# Tuning an antibody Fv against an ABM domain protein

One arginine stands out at this site on an ABM domain-containing protein from Cupriavidus. It sits on a helix beside a glutamate, and the starting antibody meets it with both a salt bridge and a backbone hydrogen bond.

Target sequence: MIKEIAQITIKPGMDKQFEHGVSQATPLFLRSHGCHGVQLFRSIEQPDQYTLVVDWETVDDHMVLFRESPEFQQWRGLVAETFAAPPHVHHESKVL

Starting Fv: VH: EVTLKESGPALVKPTQTLTLTCTFSGFSLSTSIVSVGWIRQPPGKALEWLANIHRRDYKRYNPSLKNRLTISKDTSKNQVVLTMTNMDPVDTATYYCARIPEGKFDVWGQGTMVTVSS VL: DIQMTQSPSSLSASVGDRVTITCLASEDIAFELAWYQQKPGKAPKLLIYATIYLQSGVPSRFSGSGSGTDYTLTISSLQPEDFATYYCQQYFKLPWTFGGGTKVEIK

Here is the predicted structure of the unmutated complex.
């Protein structure tokens, strides 16, 4: 089990549109092979910044299967207008 | 240092099968979140993605060529092999091997020119 | 398939000029765009990925911008080694597709 960590910066005034888009996209993630959860966090210090955390069984489930799926295209269609810059994405494993 | 090098015939007759080998170094397909794949460029024309292969043997093919292409790997030799069946003069092009992190082609081989003529 | 349309197909410019090349995608590609430089007889070289990030070793006179369907490569002060053909490429959706290229020639 690994975590996708997507760091996303949003255009001014588009926070509600972004949050709504993530809510609509949650089923797209959850029906994808190997996905076990989706959480969205908003930075307290920098409120235009969010962290999307997605639980995957493997990195390949995210980077190959989801990334190349129609679900990925739908996900980006729901939220990409709100992005101020391309997201930064990396993967972590839980150690404690 | 990452390098890739294409090898194969320079001349192929119409209807024959083309086999190209990409030998790479400086990374391992088994331990990297990248794929290796093939792009071609006819003389004076645009680039066309053909196929790529991931570390877990996930394969993708350009649908315009789907029944003509087969891609495979030998991870122990750092090699990727492309076969393309039923070659035609229109397939005359330079064929490139490249490393492909997330759909972008970050390191390219020098390319190999393949001419299809009788 | 996502069609990538580059403009202009060619341009002539002098050393020191600011050069702008446009890439139009047939549908929203959500920043998933790369730019390549290709010199005659050579393989393409990745310049920019994710619309704005310079590949390692690429000079800062190169920059990218855009969103949605409209993307731009800018060379702020053209150098002699920048005369080449430039290609955009989307990696949002399979098949990965390239623009037709823009040839930048010395005036």
């Amino acid at each position: 089990m690994i975590k996708e960590i997507a760091q996303i910066t949003i255009k001014p005034g588009m926070d509600k549109q972004f949050e709504h888009g993530v809510s609509q996209a949650t089923p797209l993630f959850l029906r994808s092979h190997g996905c076990h959860g989706v959480q969205l966090f908003r930075s307290i210090e920098q409120p235009d910044q969010y962290t999307l955390v997605v639980d995957w069984e493997t990195v390949d489930d995210h980077m190959v299967l989801f990334r190349e799926s129609p679900e990925f295209q739908q996900w980006r269609g729901l939220v990409a207008e709100t992005f101020a810059a391309p997201p930064h994405v990396h993967h972590e494993s839980k150690v404690l | 240092e990452v390098t890739l090098k294409e090898s194969g015939p320079a001349l192929v007759k119409p209807t024959q099968t083309l086999t190209l080998t990409c030998t790479f170094s400086g990374f391992s397909l088994s331990t990297s979140i990248v794929s290796v794949g093939w792009i071609r460029q006819p003389p004076g024309k645009a680039l066309e993605w053909l196929a790529n292969i991931h570390r877990r043997d996930y394969k993708r093919y350009n649908p315009s060529l789907k029944n003509r292409l087969t891609i495979s790997k030998d991870t122990s030799k750092n090699q990727v092999v492309l076969t393309m069946t039923n070659m035609d003069p229109v397939d005359t092009a330079t064929y490139y091997c490249a490393r492909i992190p997330e759909g972008k082609f970050d390191v390219w081989g020098q390319g190999t020119m393949v001419t299809v003529s009788s | 398939d996502i069609q990538m349309t580059q403009s202009p197909s060619s341009l002539s410019a002098s050393v020191g000029d600011r050069v702008t090349i446009t890439c139009l995608a047939s549908e929203d590609i959500a920043f998933e765009l790369a730019w390549y430089q290709q010199k005659p007889g050579k393989a393409p070289k990745l310049l920019i990925y994710a619309t704005i990030y310079l590949q390692s070793g690429v000079p800062s006179r190169f920059s990218g911008s855009g969103s949605g369907t409209d993307y731009t490569l800018t060379i702020s002060s053209l150098q002699p080694e920048d005369f080449a053909t430039y290609y955009c490429q989307q990696y949002f959706k399979l098949p990965w597709t390239f623009g037709g290229g823009t040839k930048v020639e010395i005036k």

All structures and binding effects here are computed predictions, not experimental findings. Numbering is sequential along each chain, and antibody residues are marked heavy-chain or light-chain. Each mutant is made from, and compared with, the best design so far: the template.

## 1. Heavy-chain R60V

Heavy-chain R60, in CDR-H2, lies against target E68 and forms a salt bridge with it. Putting R60V into the template loosens its predicted grip. Valine hardly reaches E68, and although other contacts shift too, the lost charge pair is the likely cost. Arginine stays.

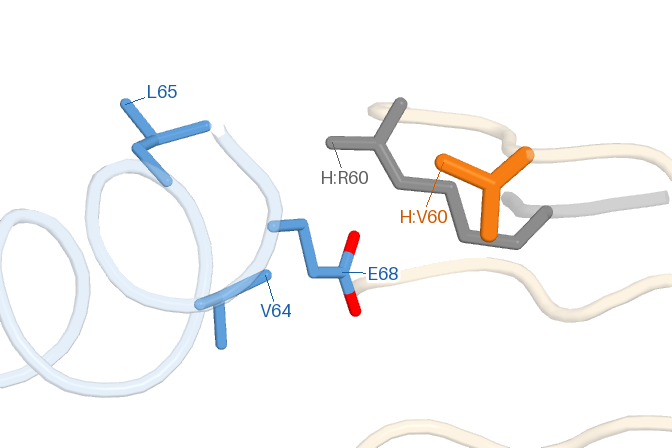
Heavy-chain R60V beside target V64, L65 and E68, with the old side chain gray, the new one orange and target residues blue. Each close-up shows one of several predicted models, with close polar atoms joined by dashes; the discussion ignores those that don't recur across predictions.

## 2. Light-chain F31G and Y53K

Light-chain F31 (CDR-L1) rests on target F83 and P86, while light-chain Y53 (CDR-L2) touches P86 and hydrogen-bonds to H88. This mutant shows far poorer predicted binding and is dropped. No reliable pose emerges, so contacts cannot explain the result, though removing two aromatic rings plausibly costs packing.

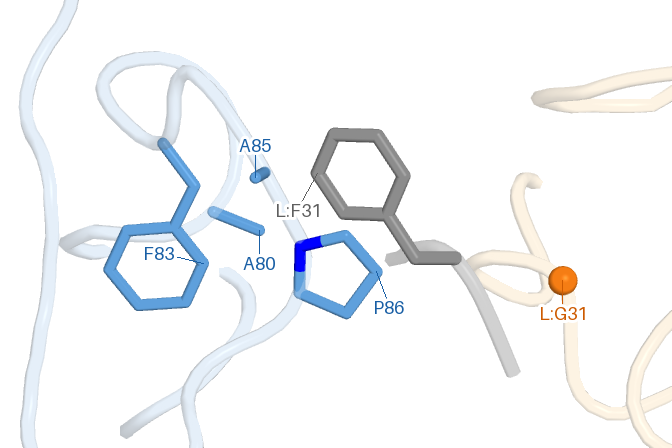
Light-chain F31G with target A80, F83, A85 and P86.

## 3. Heavy-chain H54N

Heavy-chain H54, in CDR-H2, touches target V64 and hydrogen-bonds to E68. With H54N, predicted binding heads sharply downward. Asparagine keeps V64 but loses the hydrogen bond, and light-chain contacts with target P86 and H88 also go. Histidine may help set the whole binding orientation, and it stays.

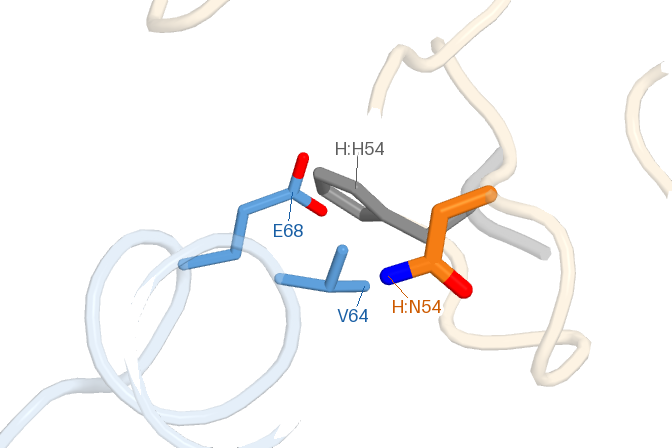
Heavy-chain H54N near target V64 and E68, with the old binder laid onto the new pose.

## 4. Light-chain K93E

Light-chain K93, in CDR-L3, leans on target Q73. Introduced here, K93E is a neutral change for predicted binding. Glutamate makes the same contact, suggesting that charge matters little against this uncharged partner. The template keeps lysine.

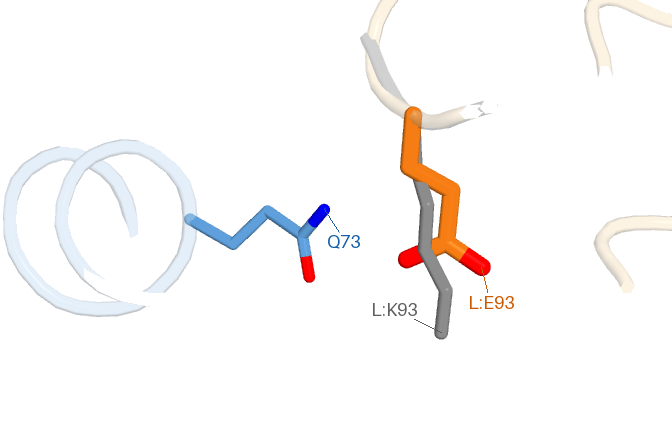
Light-chain K93E beside target Q73.

## 5. Light-chain Y53K

Now light-chain Y53, which contacts target P86 and H88, changes alone. Predicted binding improves, and Y53K joins the template. Lysine retains the hydrogen bond to H88 while giving up the ring's packing, so the contacts do not readily explain the gain. The result does point to F31G as the likely problem in mutant 2.

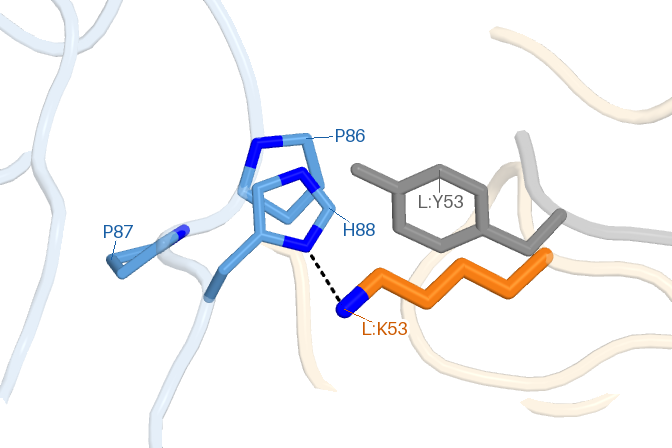
Light-chain Y53K with target P86, P87 and H88.

## 6. Heavy-chain I33L and light-chain W96P

In this template, heavy-chain I33 (CDR-H1) sits against target V59 and M63, and light-chain W96 (CDR-L3) against E68. Grafting in both mutations weakens the modelled grip, so neither is kept. Leucine holds only V59, and proline makes no lasting contact. Lost packing or a proline-distorted loop could be responsible, but the two mutations cannot be separated.

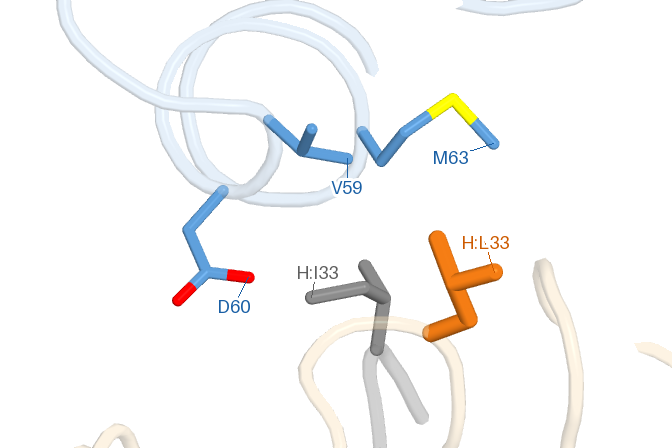
Heavy-chain I33L with target V59, D60 and M63.

## 7. Heavy-chain E102D

Heavy-chain E102, in CDR-H3, touches target M63. The E102D mutant shows better predicted binding and becomes the template. Aspartate keeps M63 and adds packing and a salt bridge with target R67. Being one methylene shorter apparently places the same charge where the arginine can use it.

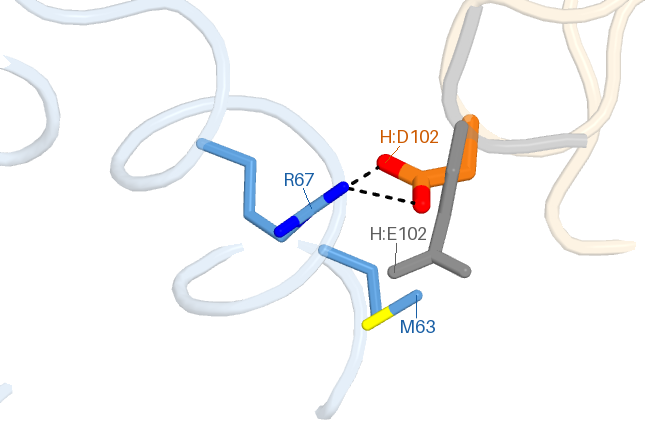
Heavy-chain E102D beside target M63 and R67.

## 8. Heavy-chain I33D

Heavy-chain I33 makes a hydrophobic contact with target V59. With I33D, the direction for predicted binding is steeply downward. Aspartate loses that contact and lands near target D60, probably adding repulsion between like charges. Isoleucine stays.

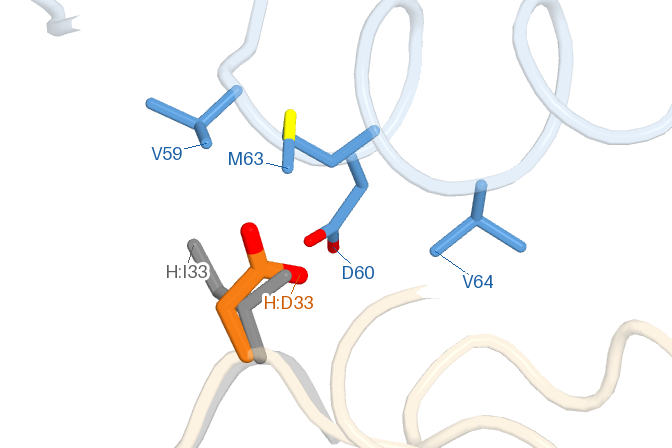
Heavy-chain I33D with target V59, D60, M63 and V64.

## 9. Light-chain E32D and F92Y

Light-chain E32 (CDR-L1) forms salt bridges with target R67 and R76, and light-chain F92 (CDR-L3) covers F72, Q73 and R76. Together, the mutations are about neutral for predicted binding. Aspartate reaches only R67, while tyrosine preserves the packing and adds backbone hydrogen bonds to R67 and Q73. Gains and losses may cancel, and the template is unchanged.

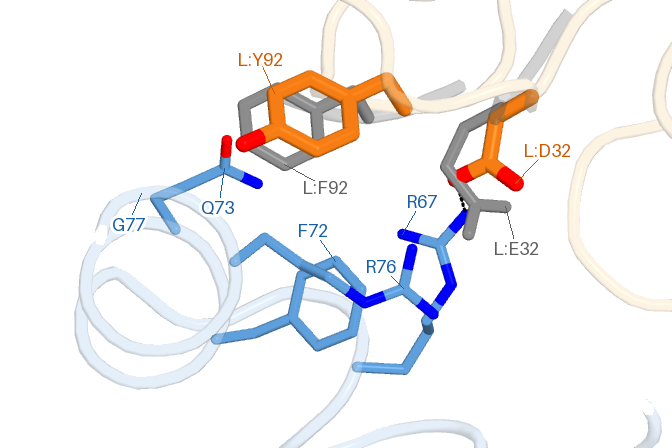
Light-chain F92Y and E32D with target R67, F72, Q73 and R76.

## 10. Heavy-chain G103Y

Heavy-chain G103, in CDR-H3, has no consistent target contact. When it becomes tyrosine, predicted binding worsens. The ring meets target R67 and E68 and gains a hydrogen bond to E68, but light-chain A30 loses target R76. The added bulk may shift the fit, or the loop may need glycine's flexibility. Glycine stays.

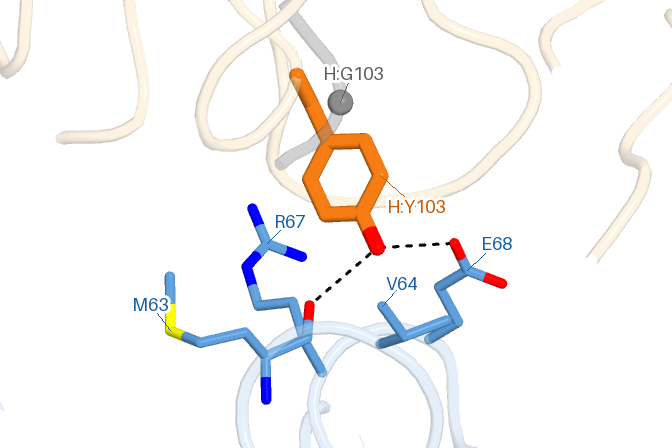
Heavy-chain G103Y with target M63, V64, R67 and E68.

## 11. Light-chain L94Y

Light-chain L94, in CDR-L3, rests against target E68. Adding L94Y to the template greatly loosens its predicted grip. Tyrosine still touches E68 and even hydrogen-bonds to it, while light-chain A30 loses its packing against target R76. That hardly explains so large a drop, though crowding is possible. Leucine stays.

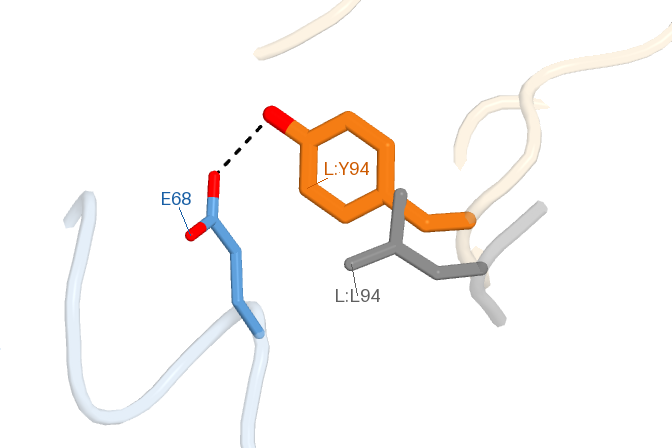
Light-chain L94Y beside target E68.

## 12. Heavy-chain S32V and R56K

Heavy-chain S32 (CDR-H1) makes no stable target contact, and heavy-chain R56 (CDR-H2) lies against target D60. This mutant shows essentially unchanged predicted binding and is not kept. Valine remains unengaged. Lysine gains a salt bridge to D60 as heavy-chain H54 trades target D60 for E68, perhaps an even exchange overall.

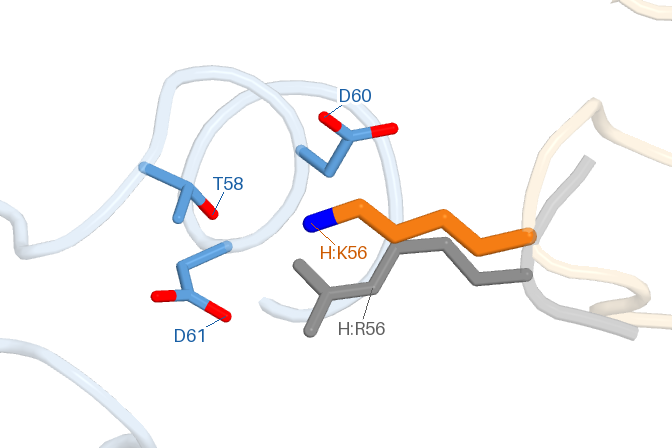
Heavy-chain R56K with target T58, D60 and D61.

## 13. Light-chain K53R and F92Q

Light-chain K53 now only grazes target P87 and H88, while light-chain F92 still covers F72, Q73 and R76. Introduced together, the mutations improve predicted binding, and both enter the template.

Arginine lies against H88 and hydrogen-bonds to it and to the backbone of P86 and P87. Glutamine exchanges aromatic packing for a hydrogen bond to Q73, plus backbone hydrogen bonds to R67 and Q73. These polar contacts probably help, but neither mutation can be credited alone.

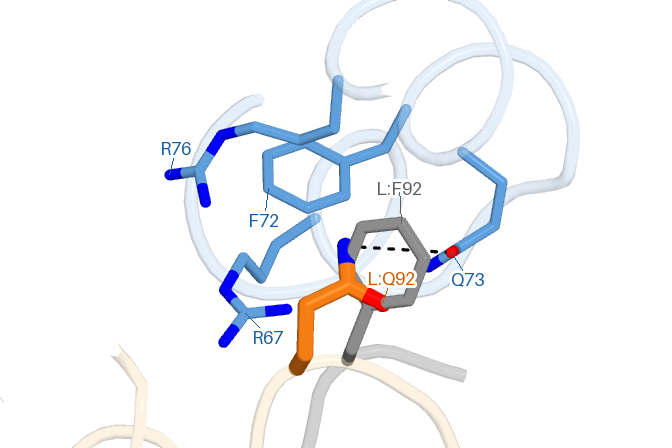
Light-chain F92Q with target R67, F72, Q73 and R76.

## 14. Heavy-chain D102L

Heavy-chain D102 touches target M63 and pairs with R67. With D102L, predicted binding moves downward. Leucine keeps M63 but cannot form the salt bridge, supporting the idea that this position needs a well-placed negative charge. Aspartate stays.

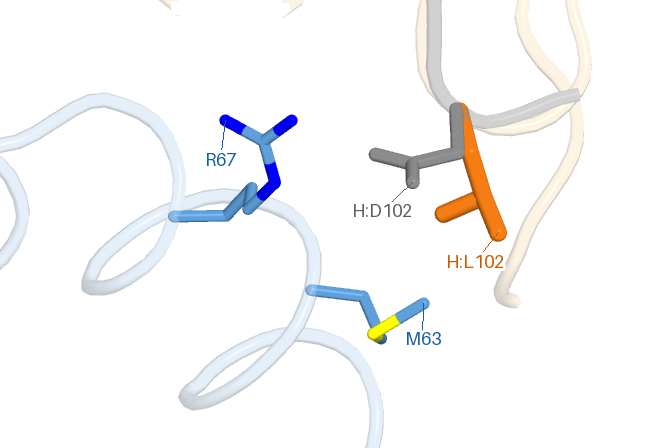
Heavy-chain D102L beside target M63 and R67.

## 15. Light-chain A30Y and F31R

In CDR-L1, light-chain A30 brushes target R76 and A80, and light-chain F31 lies along the target loop from F83 to P86. With both mutations, predicted binding worsens, so the template stands. Tyrosine gains packing against R76 and A80. Arginine keeps P86 and hydrogen-bonds to the F83 backbone, but covers less of the loop and approaches target K11. Lost hydrophobic contact and charge repulsion are plausible causes, though neither mutation is tested alone.

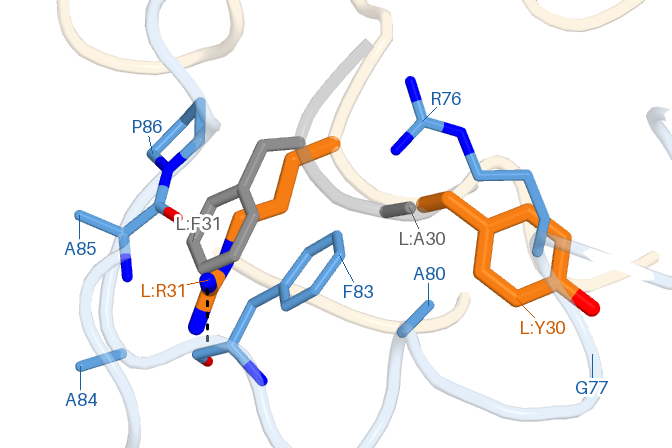
Light-chain F31R and A30Y with target R76, A80 and F83 through P86.

## The final design and what the target favors

The best design is mutant 13, carrying heavy-chain E102D and light-chain Y53R (by way of lysine) and F92Q. It is predicted to bind far better than the starting Fv, with a confidently modelled interface.

Final Fv: VH: EVTLKESGPALVKPTQTLTLTCTFSGFSLSTSIVSVGWIRQPPGKALEWLANIHRRDYKRYNPSLKNRLTISKDTSKNQVVLTMTNMDPVDTATYYCARIPDGKFDVWGQGTMVTVSS VL: DIQMTQSPSSLSASVGDRVTITCLASEDIAFELAWYQQKPGKAPKLLIYATIRLQSGVPSRFSGSGSGTDYTLTISSLQPEDFATYYCQQYQKLPWTFGGGTKVEIK

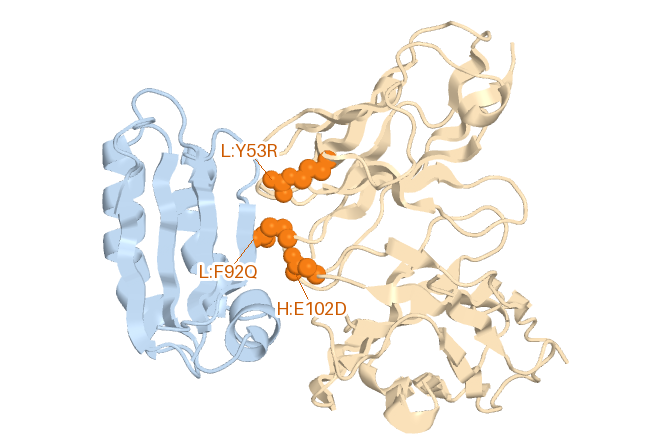
The final complex, with the target pale blue, the binder pale orange and side chains that differ from the start as orange spheres.

The predictions favor matched charges along the target's helical surface: a short acid at heavy-chain 102 for target R67, and arginine at heavy-chain 60 for target E68. Light-chain E32 also pairs with target R67 and R76, and the untested heavy-chain R55 with target D60. Nearby, they favor keeping histidine at heavy-chain 54.

Hydrophobic patches appear to want hydrophobic partners, with heavy-chain I33 on target V59 and aromatic light-chain F31 on the target's F83 to P86 loop. Hydrogen-bonding arginine and glutamine are favored as a pair at light-chain 53 and 92, while light-chain 93 tolerates either charge.

The predictions argue against an acid at heavy-chain 33, against removing the charge at heavy-chain 60 or 102, and against tyrosine at heavy-chain 103 or light-chain 94, even though it adds a hydrogen bond to target E68.